# A nanobody against an XRE-family transcriptional regulator

A glycine marks this site, in a loop just past a helix, where the lack of a side chain leaves the backbone open to hydrogen bonds. The target is an XRE-family transcriptional regulator from the Terrabacteria group, possibly a single domain of it, and the binder is a 121-residue nanobody. All structures were computed, and every verdict on binding was a prediction rather than a measurement.

Target sequence: MVGDVEVDGERLRRLRRERALSQQGLKRIAGVAQSTISELESGKRSAKLRTVRILAEALGVEPKELMKQTRARSSQASRRGTAAEG

Starting nanobody: QVQLVESGGGLVQAGGSLRLSCAASGFTFSEHIMHWYRQAPGKEREWVAAIDGEEGDTHYADSVKGRFTISRDNAKNTVYLQMNSLKPEDTAVYYCNVGFVPSDGSFGLYWGQGTQVTVSS

Modelled complex:
């Protein structure tokens, strides 16, 4: 409960694949076990917030990009810019 | 304060080369993964390449593999992107970024202002 977040497994997989990383490749960069990456991508488990932040650091994205959407998020804003942070 | 400043962009003929630089300050540069992204007009920002801080392993998007080389000089706190065999589709603003989790457990993601690369056919 505390510190556990639901990961958007499809988005994690997409971001990893866009970077030409195997699950083993992401493990090397992030230090997260490959089985954990596999389970997160397939939706079989949640993750500690620290794990999400470590993966986000490795992928160069905001942690919220790895989390499942909530109703508080603009669900599909007219253009929902993946506006670069900057 | 974390600052990232890109430079080295410009206009180049297709087939040509450019070397981008990203000067970094305000954090322990050598310990962090550095990324390059790019954004063409009307498109979403696209990840390009990354270099980790400890072993210097490099990673590339399929669209640039074999043509671009990322490197770093930890003495100068600078990451580079050597771009060869440039194509019009490489035209974009190029950004470097860094994310890190400080000891207090928060998260920060920092971007430079970008440098324009224009490749004419």
């Amino acid at each position: 409960m505390v510190g556990d977040v639901e990961v958007d497994g499809e988005r994690l997989r997409r971001l990893r694949r866009e970077r030409a990383l195997s699950q083993q490749g992401l493990k090397r960069i992030a230090g997260v076990a490959q089985s954990t990456i596999s389970e997160l991508e397939s939706g079989k488990r949640s993750a500690k917030l620290r794990t999400v932040r470590i993966l986000a650091e490795a992928l160069g994205v905001e942690p919220k990009e790895l989390m499942k959407q909530t109703r508080a998020r603009s669900s599909q804003a007219s253009r929902r810019g993946t506006a670069a942070e900057g | 304060q974390v600052q990232l400043v890109e430079s080295g962009g410009g206009l180049v003929q297709a087939g040509g080369s450019l070397r981008l630089s990203c000067a970094a300050s305000g954090f322990t540069f050598s310990e962090h993964i550095m990324h390059w992204y790019r954004q063409a007009p009307g498109k979403e920002r696209e990840w390009v390449a990354a270099i980790d801080g400890e072993e210097g392993d490099t990673h590339y998007a399929d669209s640039v593999k074999g043509r671009f080389t990322i490197s770093r000089d930890n003495a100068k706190n600078t990451v580079y992107l050597q771009m060869n065999s440039l194509k019009p589709e490489d035209t974009a603003v190029y950004y470097c970024n860094v994310g890190f989790v400080p000891s207090d457990g928060s998260f920060g993601l920092y971007w430079g202002q970008g440098t324009q690369v224009t490749v004419s056919s």

Numbering runs sequentially along each chain, without an antibody scheme. Target residues are labelled as such, and all others belong to the nanobody.

At the start, His35, Tyr37 and Asn97 hydrogen-bonded to the backbone in the stretch from target Glu57 to Gly60. Framework Tyr37 and Trp47 met target Arg19, while CDR3 lay across target Arg53 and the loop ending at target Glu62. This design was the first lead.

## Round 1

The predicted effect of p.Val101Gly/p.Ser106Leu/p.Leu109Met was negative. In CDR3, Val101 had rested against target Arg53, Ser106 had grazed it, and Leu109 had covered target Gly60, Val61 and Glu62. The variant could not be placed reliably. Glycine may have removed useful packing and loosened the loop, though no mutation was isolated.

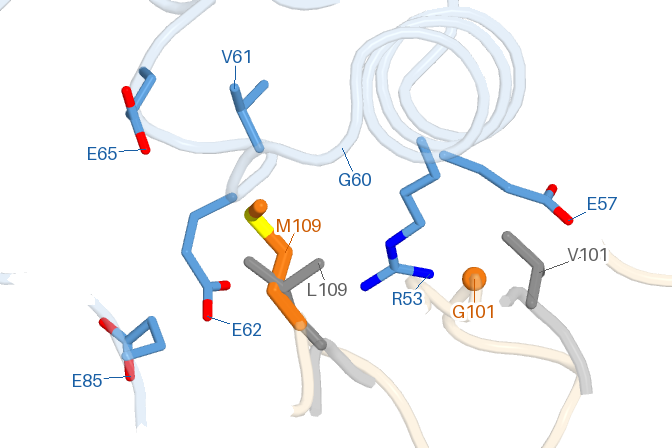
Close-up of p.Leu109Met/p.Val101Gly with target Arg53, Gly60, Val61 and Glu62; old side chains are gray, new ones orange and target residues blue. These views use one predicted model apiece and draw its polar contacts as dashes; a bond that most other predictions lack is treated as absent in the text.

## Round 2

With p.Phe100Arg/p.Val101Ile/p.Phe107Tyr, the predicted effect was positive, and the variant became the current lead. Ile101 extended valine's contact with target Arg53 to target Ile54 and Glu57. Tyr107 kept the ring's packing on target Arg53, Ala56, Glu57 and Pro63, and added hydrogen bonds to the backbone of target Ala56 and Val61. Position 100 only brushed target Glu57, before and after. The extra carbon and hydroxyl plausibly improved the fit, but their shares were unresolved.

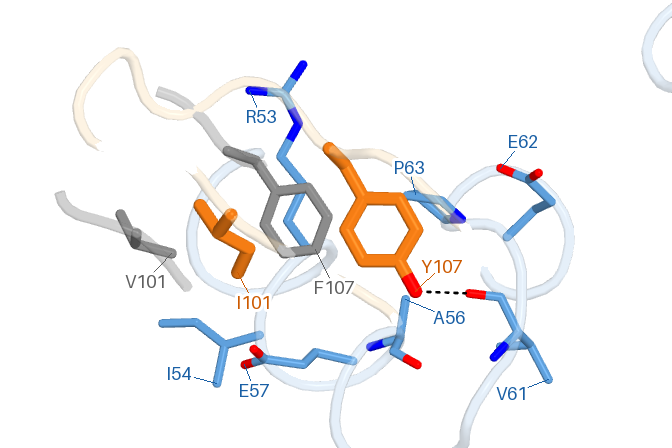
Close-up of p.Phe107Tyr/p.Val101Ile with target Arg53, Ile54, Ala56, Glu57 and Val61.

## Round 3

Against the current lead, p.His32Thr/p.Asp57Leu/p.Ser106Gly was predicted to be strongly deleterious. Asp57 in CDR2 had formed a salt bridge with target Arg28, while His32 in CDR1 and Ser106 had made only glancing contacts. Leucine cannot pair with a charge and glycine adds flexibility, but without a credible pose the cause stayed open.

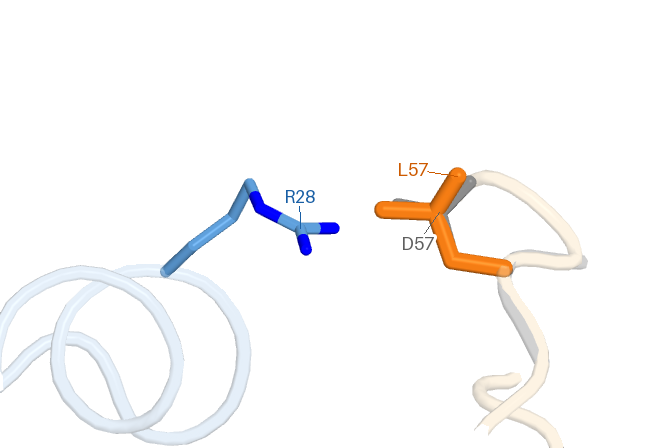
Close-up of p.Asp57Leu with target Arg28.

## Round 4

The p.Gly99Arg/p.Tyr107Arg/p.Gly108Asn variant underperformed badly in silico. No dependable complex emerged. Arginine replaced the Tyr107 ring that had lain against target Arg53 and Pro63, possibly bringing like charges together. Gly99 had just reached target Glu57 and Gly108 had no stable contact, though either glycine might have served the shape of CDR3.

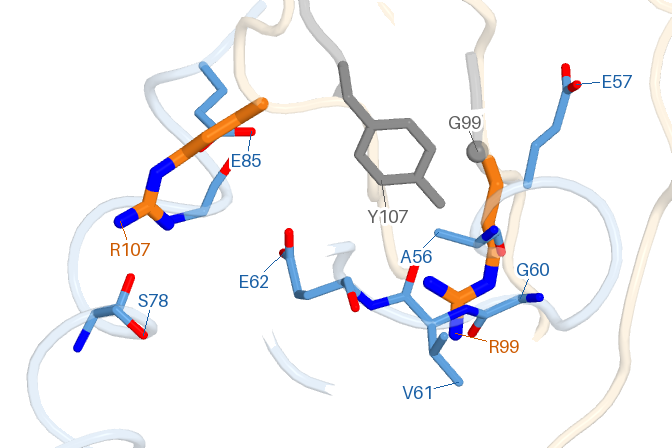
Close-up of p.Tyr107Arg/p.Gly99Arg with target Ala56, Glu57, Gly60 and Val61.

## Round 5

Introducing p.His35Val/p.His59Phe/p.Gly108His was predicted to be highly damaging. His35 in CDR1 had hydrogen-bonded to the backbone of target Glu57, Ala58 and Gly60, which a valine side chain cannot do. His59 in CDR2 had leaned on target Leu21 and Ile29, and Gly108 had no lasting contact. The variant's placement was uncertain, leaving the lost hydrogen bonds as one possible cause.

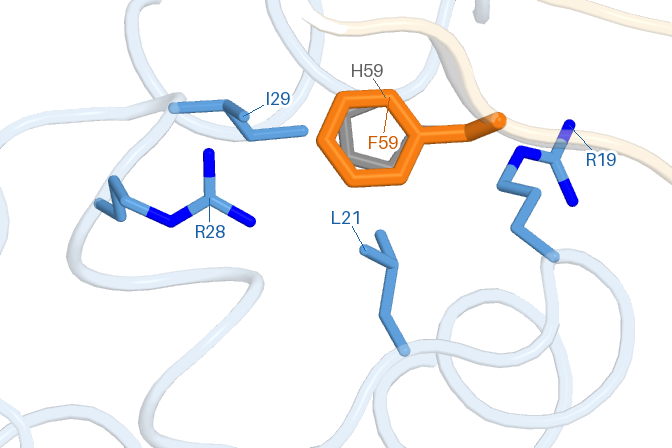
Close-up of p.His59Phe with target Arg19, Leu21 and Ile29.

## Round 6

The combination p.His32Thr/p.Asp57Leu/p.Pro102Tyr was predicted to be strongly beneficial and became the current lead. Leu57 traded the salt bridge for packing on target Arg28 and Ile29, chemistry that suits an arginine's aliphatic stem and its hydrophobic neighbour. Neither Thr32 nor Tyr102 in CDR3 held a steady contact. Elsewhere, Ile33 gained target Glu57, His59 gained target Arg19, and Leu109 lost target Gly60.

Round 3 had shared the first two mutations, so the contrast lay in adding Tyr102, keeping Ser106, or both. The contacts did not explain it, although CDR3 conformation might.

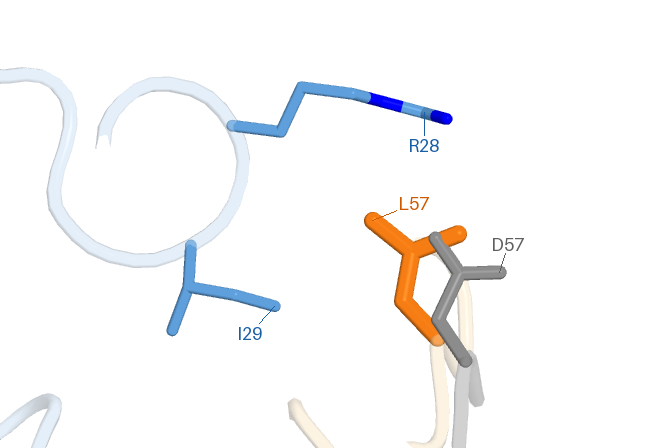
Close-up of p.Asp57Leu with target Arg28 and Ile29.

## Round 7

For p.Ile33Met/p.Asn97Gly/p.Gly105Pro, the predicted effect was sharply negative. Ile33 in CDR1 had sat against target Glu57 and Ala58. In CDR3, Asn97 had hydrogen-bonded to the backbone of target Gly60, and Gly105 had used its own backbone to bond to target Arg53. No convincing pose remained, perhaps because glycine removed a polar side chain while proline constrained the loop.

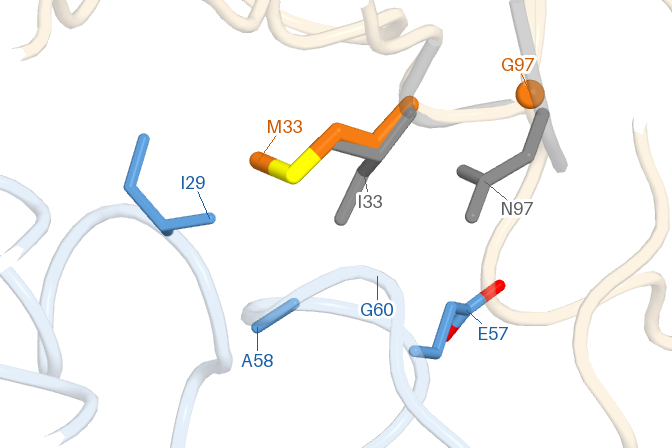
Close-up of p.Ile33Met/p.Asn97Gly with target Glu57, Ala58 and Gly60.

## Round 8

In silico, p.Glu55Gly/p.Arg100Gly/p.Gly105Ser underperformed the current lead by a wide margin. Glu55 in CDR2 had made a salt bridge with target Arg28, whereas Arg100 had no persistent contact. Losing that charge pair, or disturbing the Gly105 backbone beside target Arg53, could explain why the variant found no reliable position.

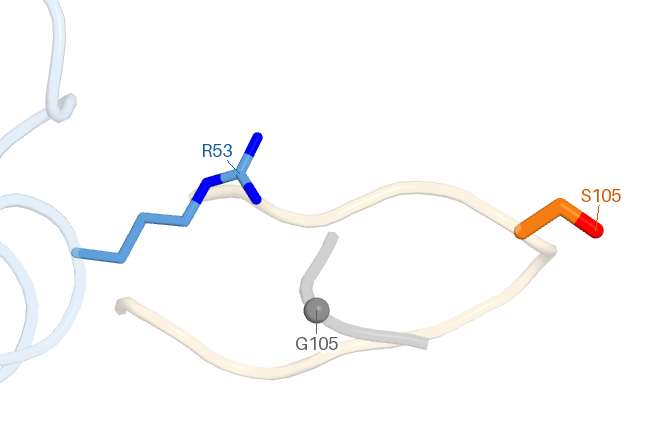
Close-up of p.Gly105Ser with target Arg53.

## Round 9

The set p.Ile33Val/p.Ile101Pro/p.Leu109Gln was predicted to be severely deleterious. All had been hydrophobic contacts: Ile33 and Ile101 on the helix carrying target Glu57, and Leu109 on target Val61 and Glu62. Shortening one, stiffening another and making the third polar probably eroded the packing, though the complex was too uncertain to show how.

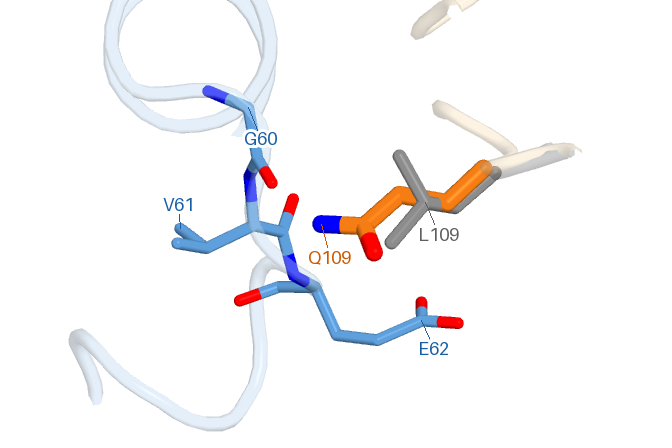
Close-up of p.Leu109Gln with target Gly60, Val61 and Glu62.

## Round 10

A large negative effect was predicted for p.His59Ser/p.Ile101Glu/p.Ser106Tyr. Serine lacked the ring that had covered target Arg19, Leu21 and Ile29, and tyrosine added bulk where Ser106 had skimmed target Arg53. Glu101 might have paired with that arginine, but would also have faced target Ile54 and the like-charged target Glu57. No trustworthy pose resulted.

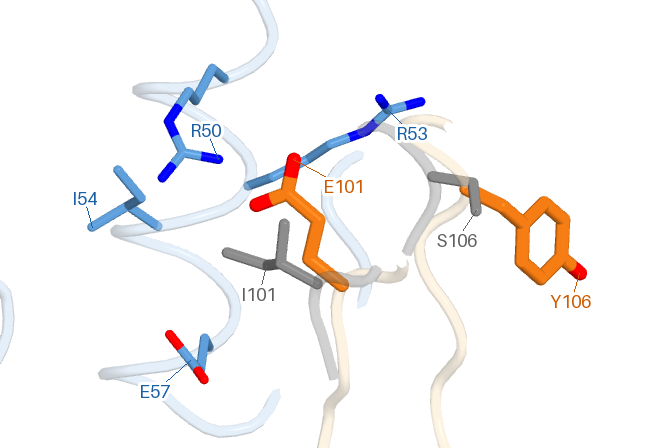
Close-up of p.Ile101Glu/p.Ser106Tyr with target Arg53, Ile54 and Glu57.

## Round 11

The triple substitution p.Ile33Phe/p.His59Phe/p.Leu109Phe was predicted to be neutral and was not carried forward. Phe33 added target Ile29 to isoleucine's contacts, Phe59 kept histidine's partners, and Phe109 reached target Gly60 as well as Val61 and Glu62. Meanwhile, Asn97 lost its hydrogen bond to target Gly60, possibly offsetting the broader packing. The tolerance of Phe59 here shifted suspicion in round 5 toward the other mutations.

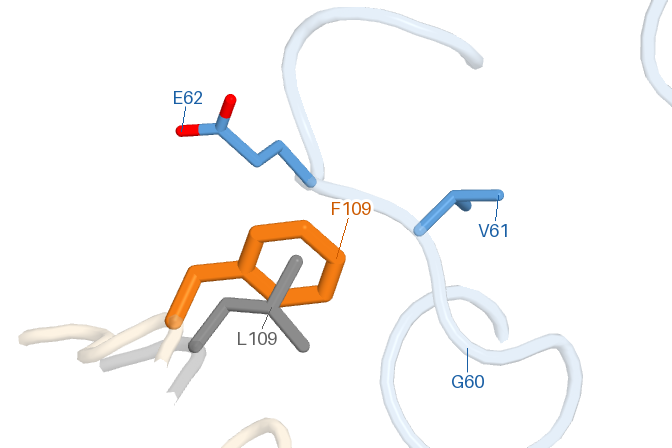
Close-up of p.Leu109Phe with target Gly60, Val61 and Glu62.

## Round 12

The p.Ile33Leu/p.Gly99Ser/p.Gly105Trp variant was predicted to be very damaging. Its binding mode was unresolved. Leucine kept the hydrophobic character of Ile33 beside target Glu57 and Ala58. The more drastic changes were arguably at the glycines, where new side chains might have crowded target Glu57 and Arg53 or reshaped CDR3.

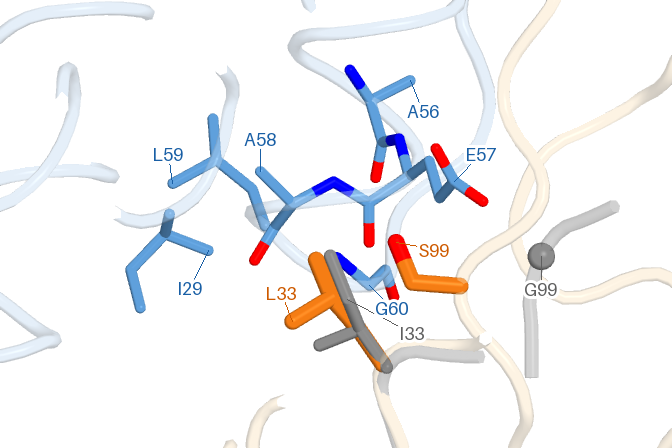
Close-up of p.Ile33Leu/p.Gly99Ser with target Glu57 and Ala58.

## Round 13

With p.Gly99Lys/p.Ile101Val/p.Gly105Asp, the design greatly underperformed in silico. On paper, lysine complemented target Glu57 and aspartate complemented target Arg53, yet no firm pose emerged. Val101 had been compatible with the starting interface, so the lost glycines seemed likelier causes. Room or backbone freedom may have mattered more there than charge.

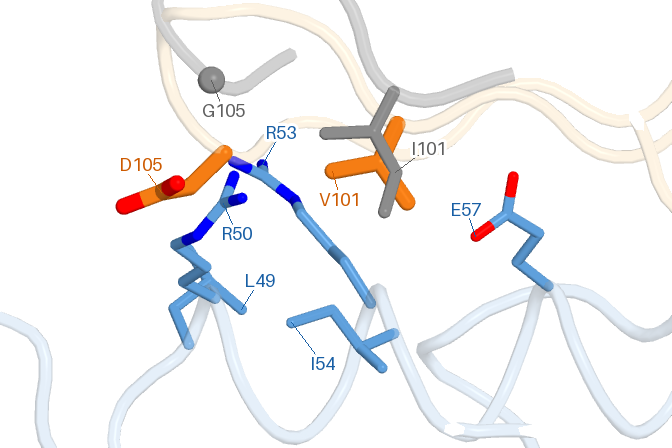
Close-up of p.Ile101Val/p.Gly105Asp with target Arg53, Ile54 and Glu57.

## Round 14

The predicted effect of p.His35Val/p.Ile101Trp/p.Tyr107Trp was strongly negative. Valine again removed the His35 hydrogen bonds, and Trp107 lacked the hydroxyl that had presumably bonded to the backbone of target Val61. The tryptophans may also have been too bulky together, since Ile101 and Tyr107 both pressed on target Arg53 and Glu57. The variant had no clear placement.

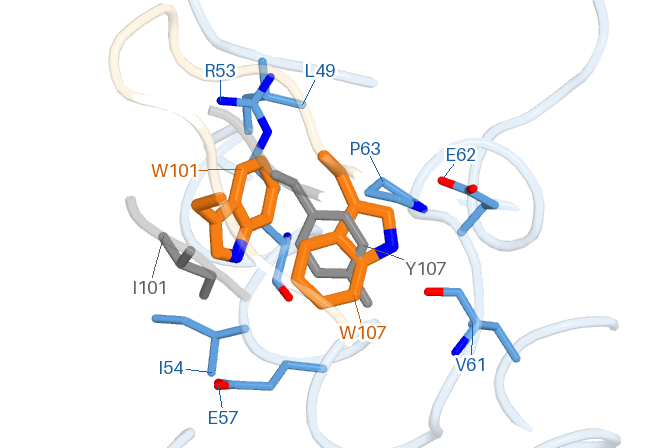
Close-up of p.Tyr107Trp/p.Ile101Trp with target Arg53, Ile54, Glu57 and Pro63.

## Round 15

Combining p.His35Leu/p.Glu55Gln/p.Leu109His was predicted to be highly deleterious. Leucine could not reproduce the His35 bonds to target Glu57 and Gly60, glutamine removed the charge facing target Arg28, and histidine brought polarity beside target Val61. Any of these could have contributed to the absence of a reliable complex.

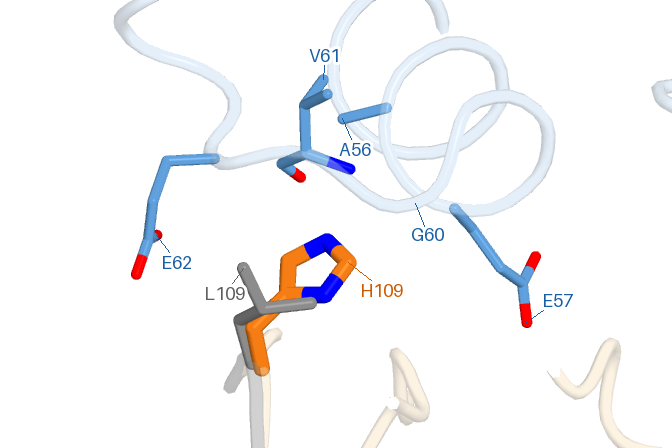
Close-up of p.Leu109His with target Gly60, Val61 and Glu62.

## Round 16

The p.His59Phe/p.Gly99Gln/p.Ile101Leu design fell far below the current lead in silico. Its pose was in doubt. Phe59 had fitted against target Arg19, Leu21 and Ile29 in round 11, which pointed toward CDR3. Glutamine may have been too large beside target Glu57, or leucine's different branching may have suited target Ile54 poorly.

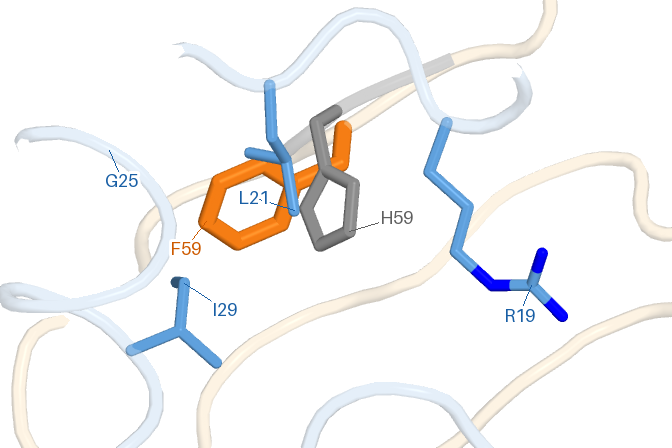
Close-up of p.His59Phe with target Arg19, Leu21 and Ile29.

## Round 17

For p.Asp52Tyr/p.His59Trp/p.Leu109Asn, the prediction was heavily damaging. Asp52 in CDR2 had held no regular contact, and no dependable pose showed what tyrosine did there. Tryptophan may have outgrown the His59 patch at target Leu21 and Ile29, while asparagine offered less nonpolar surface to target Val61.

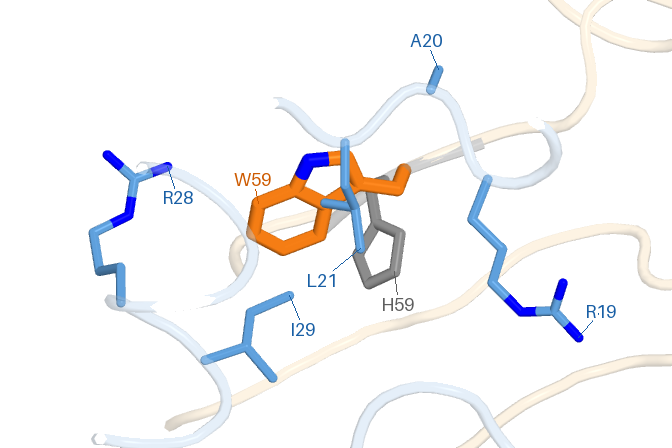
Close-up of p.His59Trp with target Arg19, Leu21 and Ile29.

## Round 18

A markedly deleterious effect was predicted for p.Ile33Leu/p.Leu57Ile/p.Ile101Tyr. The isomer swaps altered branching against target Ala58 and Ile29, respectively, while tyrosine put a large ring where isoleucine had met target Arg53, Ile54 and Glu57. The variant did not settle convincingly, suggesting that shape mattered as well as hydrophobicity.

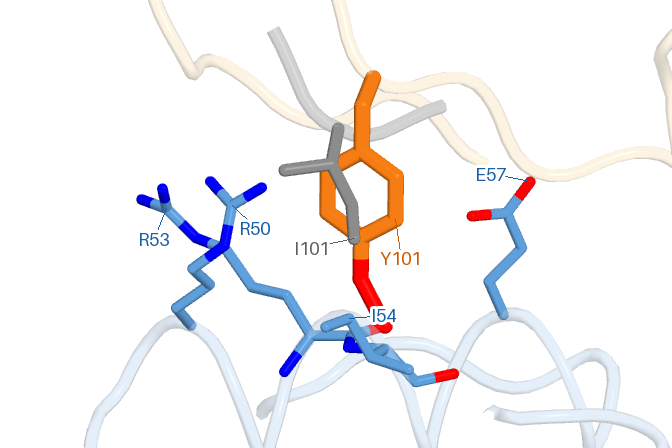
Close-up of p.Ile101Tyr with target Arg53, Ile54 and Glu57.

## Round 19

The predicted effect of p.Asn97Tyr/p.Tyr107His/p.Leu109Asp was severely negative. Tyrosine replaced the small amide bonded to target Gly60, histidine shortened the reach toward the backbone of target Val61, and aspartate risked repulsion from target Glu62. With no credible pose, their contributions could not be separated.

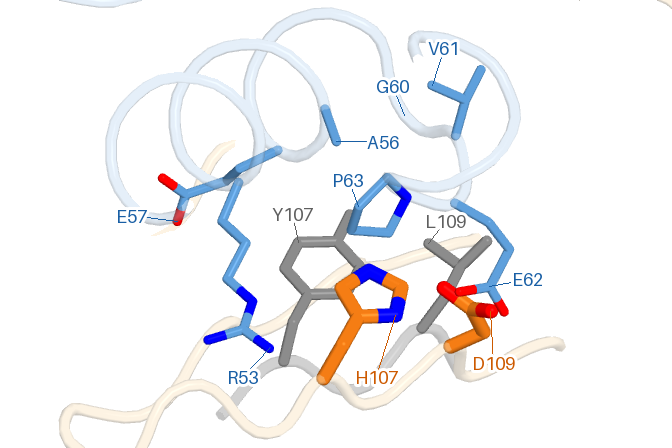
Close-up of p.Tyr107His/p.Leu109Asp with target Val61, Glu62 and Pro63.

## The final design

The round 6 design was the best overall, carrying p.His32Thr/p.Asp57Leu/p.Phe100Arg/p.Val101Ile/p.Pro102Tyr/p.Phe107Tyr. It far outperformed the start in silico, and its interface was modelled with confidence.

Final nanobody: QVQLVESGGGLVQAGGSLRLSCAASGFTFSETIMHWYRQAPGKEREWVAAIDGEEGLTHYADSVKGRFTISRDNAKNTVYLQMNSLKPEDTAVYYCNVGRIYSDGSYGLYWGQGTQVTVSS

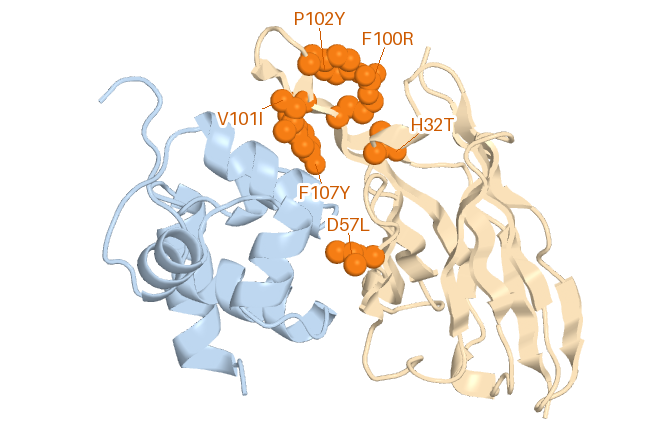
The final complex, with the target pale blue, the nanobody pale orange and side chains that differ from the start as orange spheres.

## What this target wants from a binder

The predictions favored polar groups against the backbone around target Gly60, supplied by His35, Tyr37, Asn97 and Tyr107. Around them, they favored fitted hydrophobic side chains: Ile33 on target Ala58, Ile101 on target Arg53 and Ile54, the Tyr107 ring on target Pro63, and Leu109 on target Val61.

On the neighbouring patch, the preferred design placed acidic Glu55 at target Arg28, Leu57 on target Arg28 and Ile29, and a modest ring at position 59 over target Leu21. Tyr37 and Trp47 engaged target Arg19. Phenylalanines at 33, 59 and 109 were tolerated together, without predicted gain. Tyr102 and Ser106 appeared worth keeping despite little direct contact.

The predictions disfavored variants that replaced Gly99 or Gly105, made position 35 aliphatic, made 109 polar, put a large ring at 101, or removed the charge at 55. Because mutations always came in groups, these remain inferences about individual positions.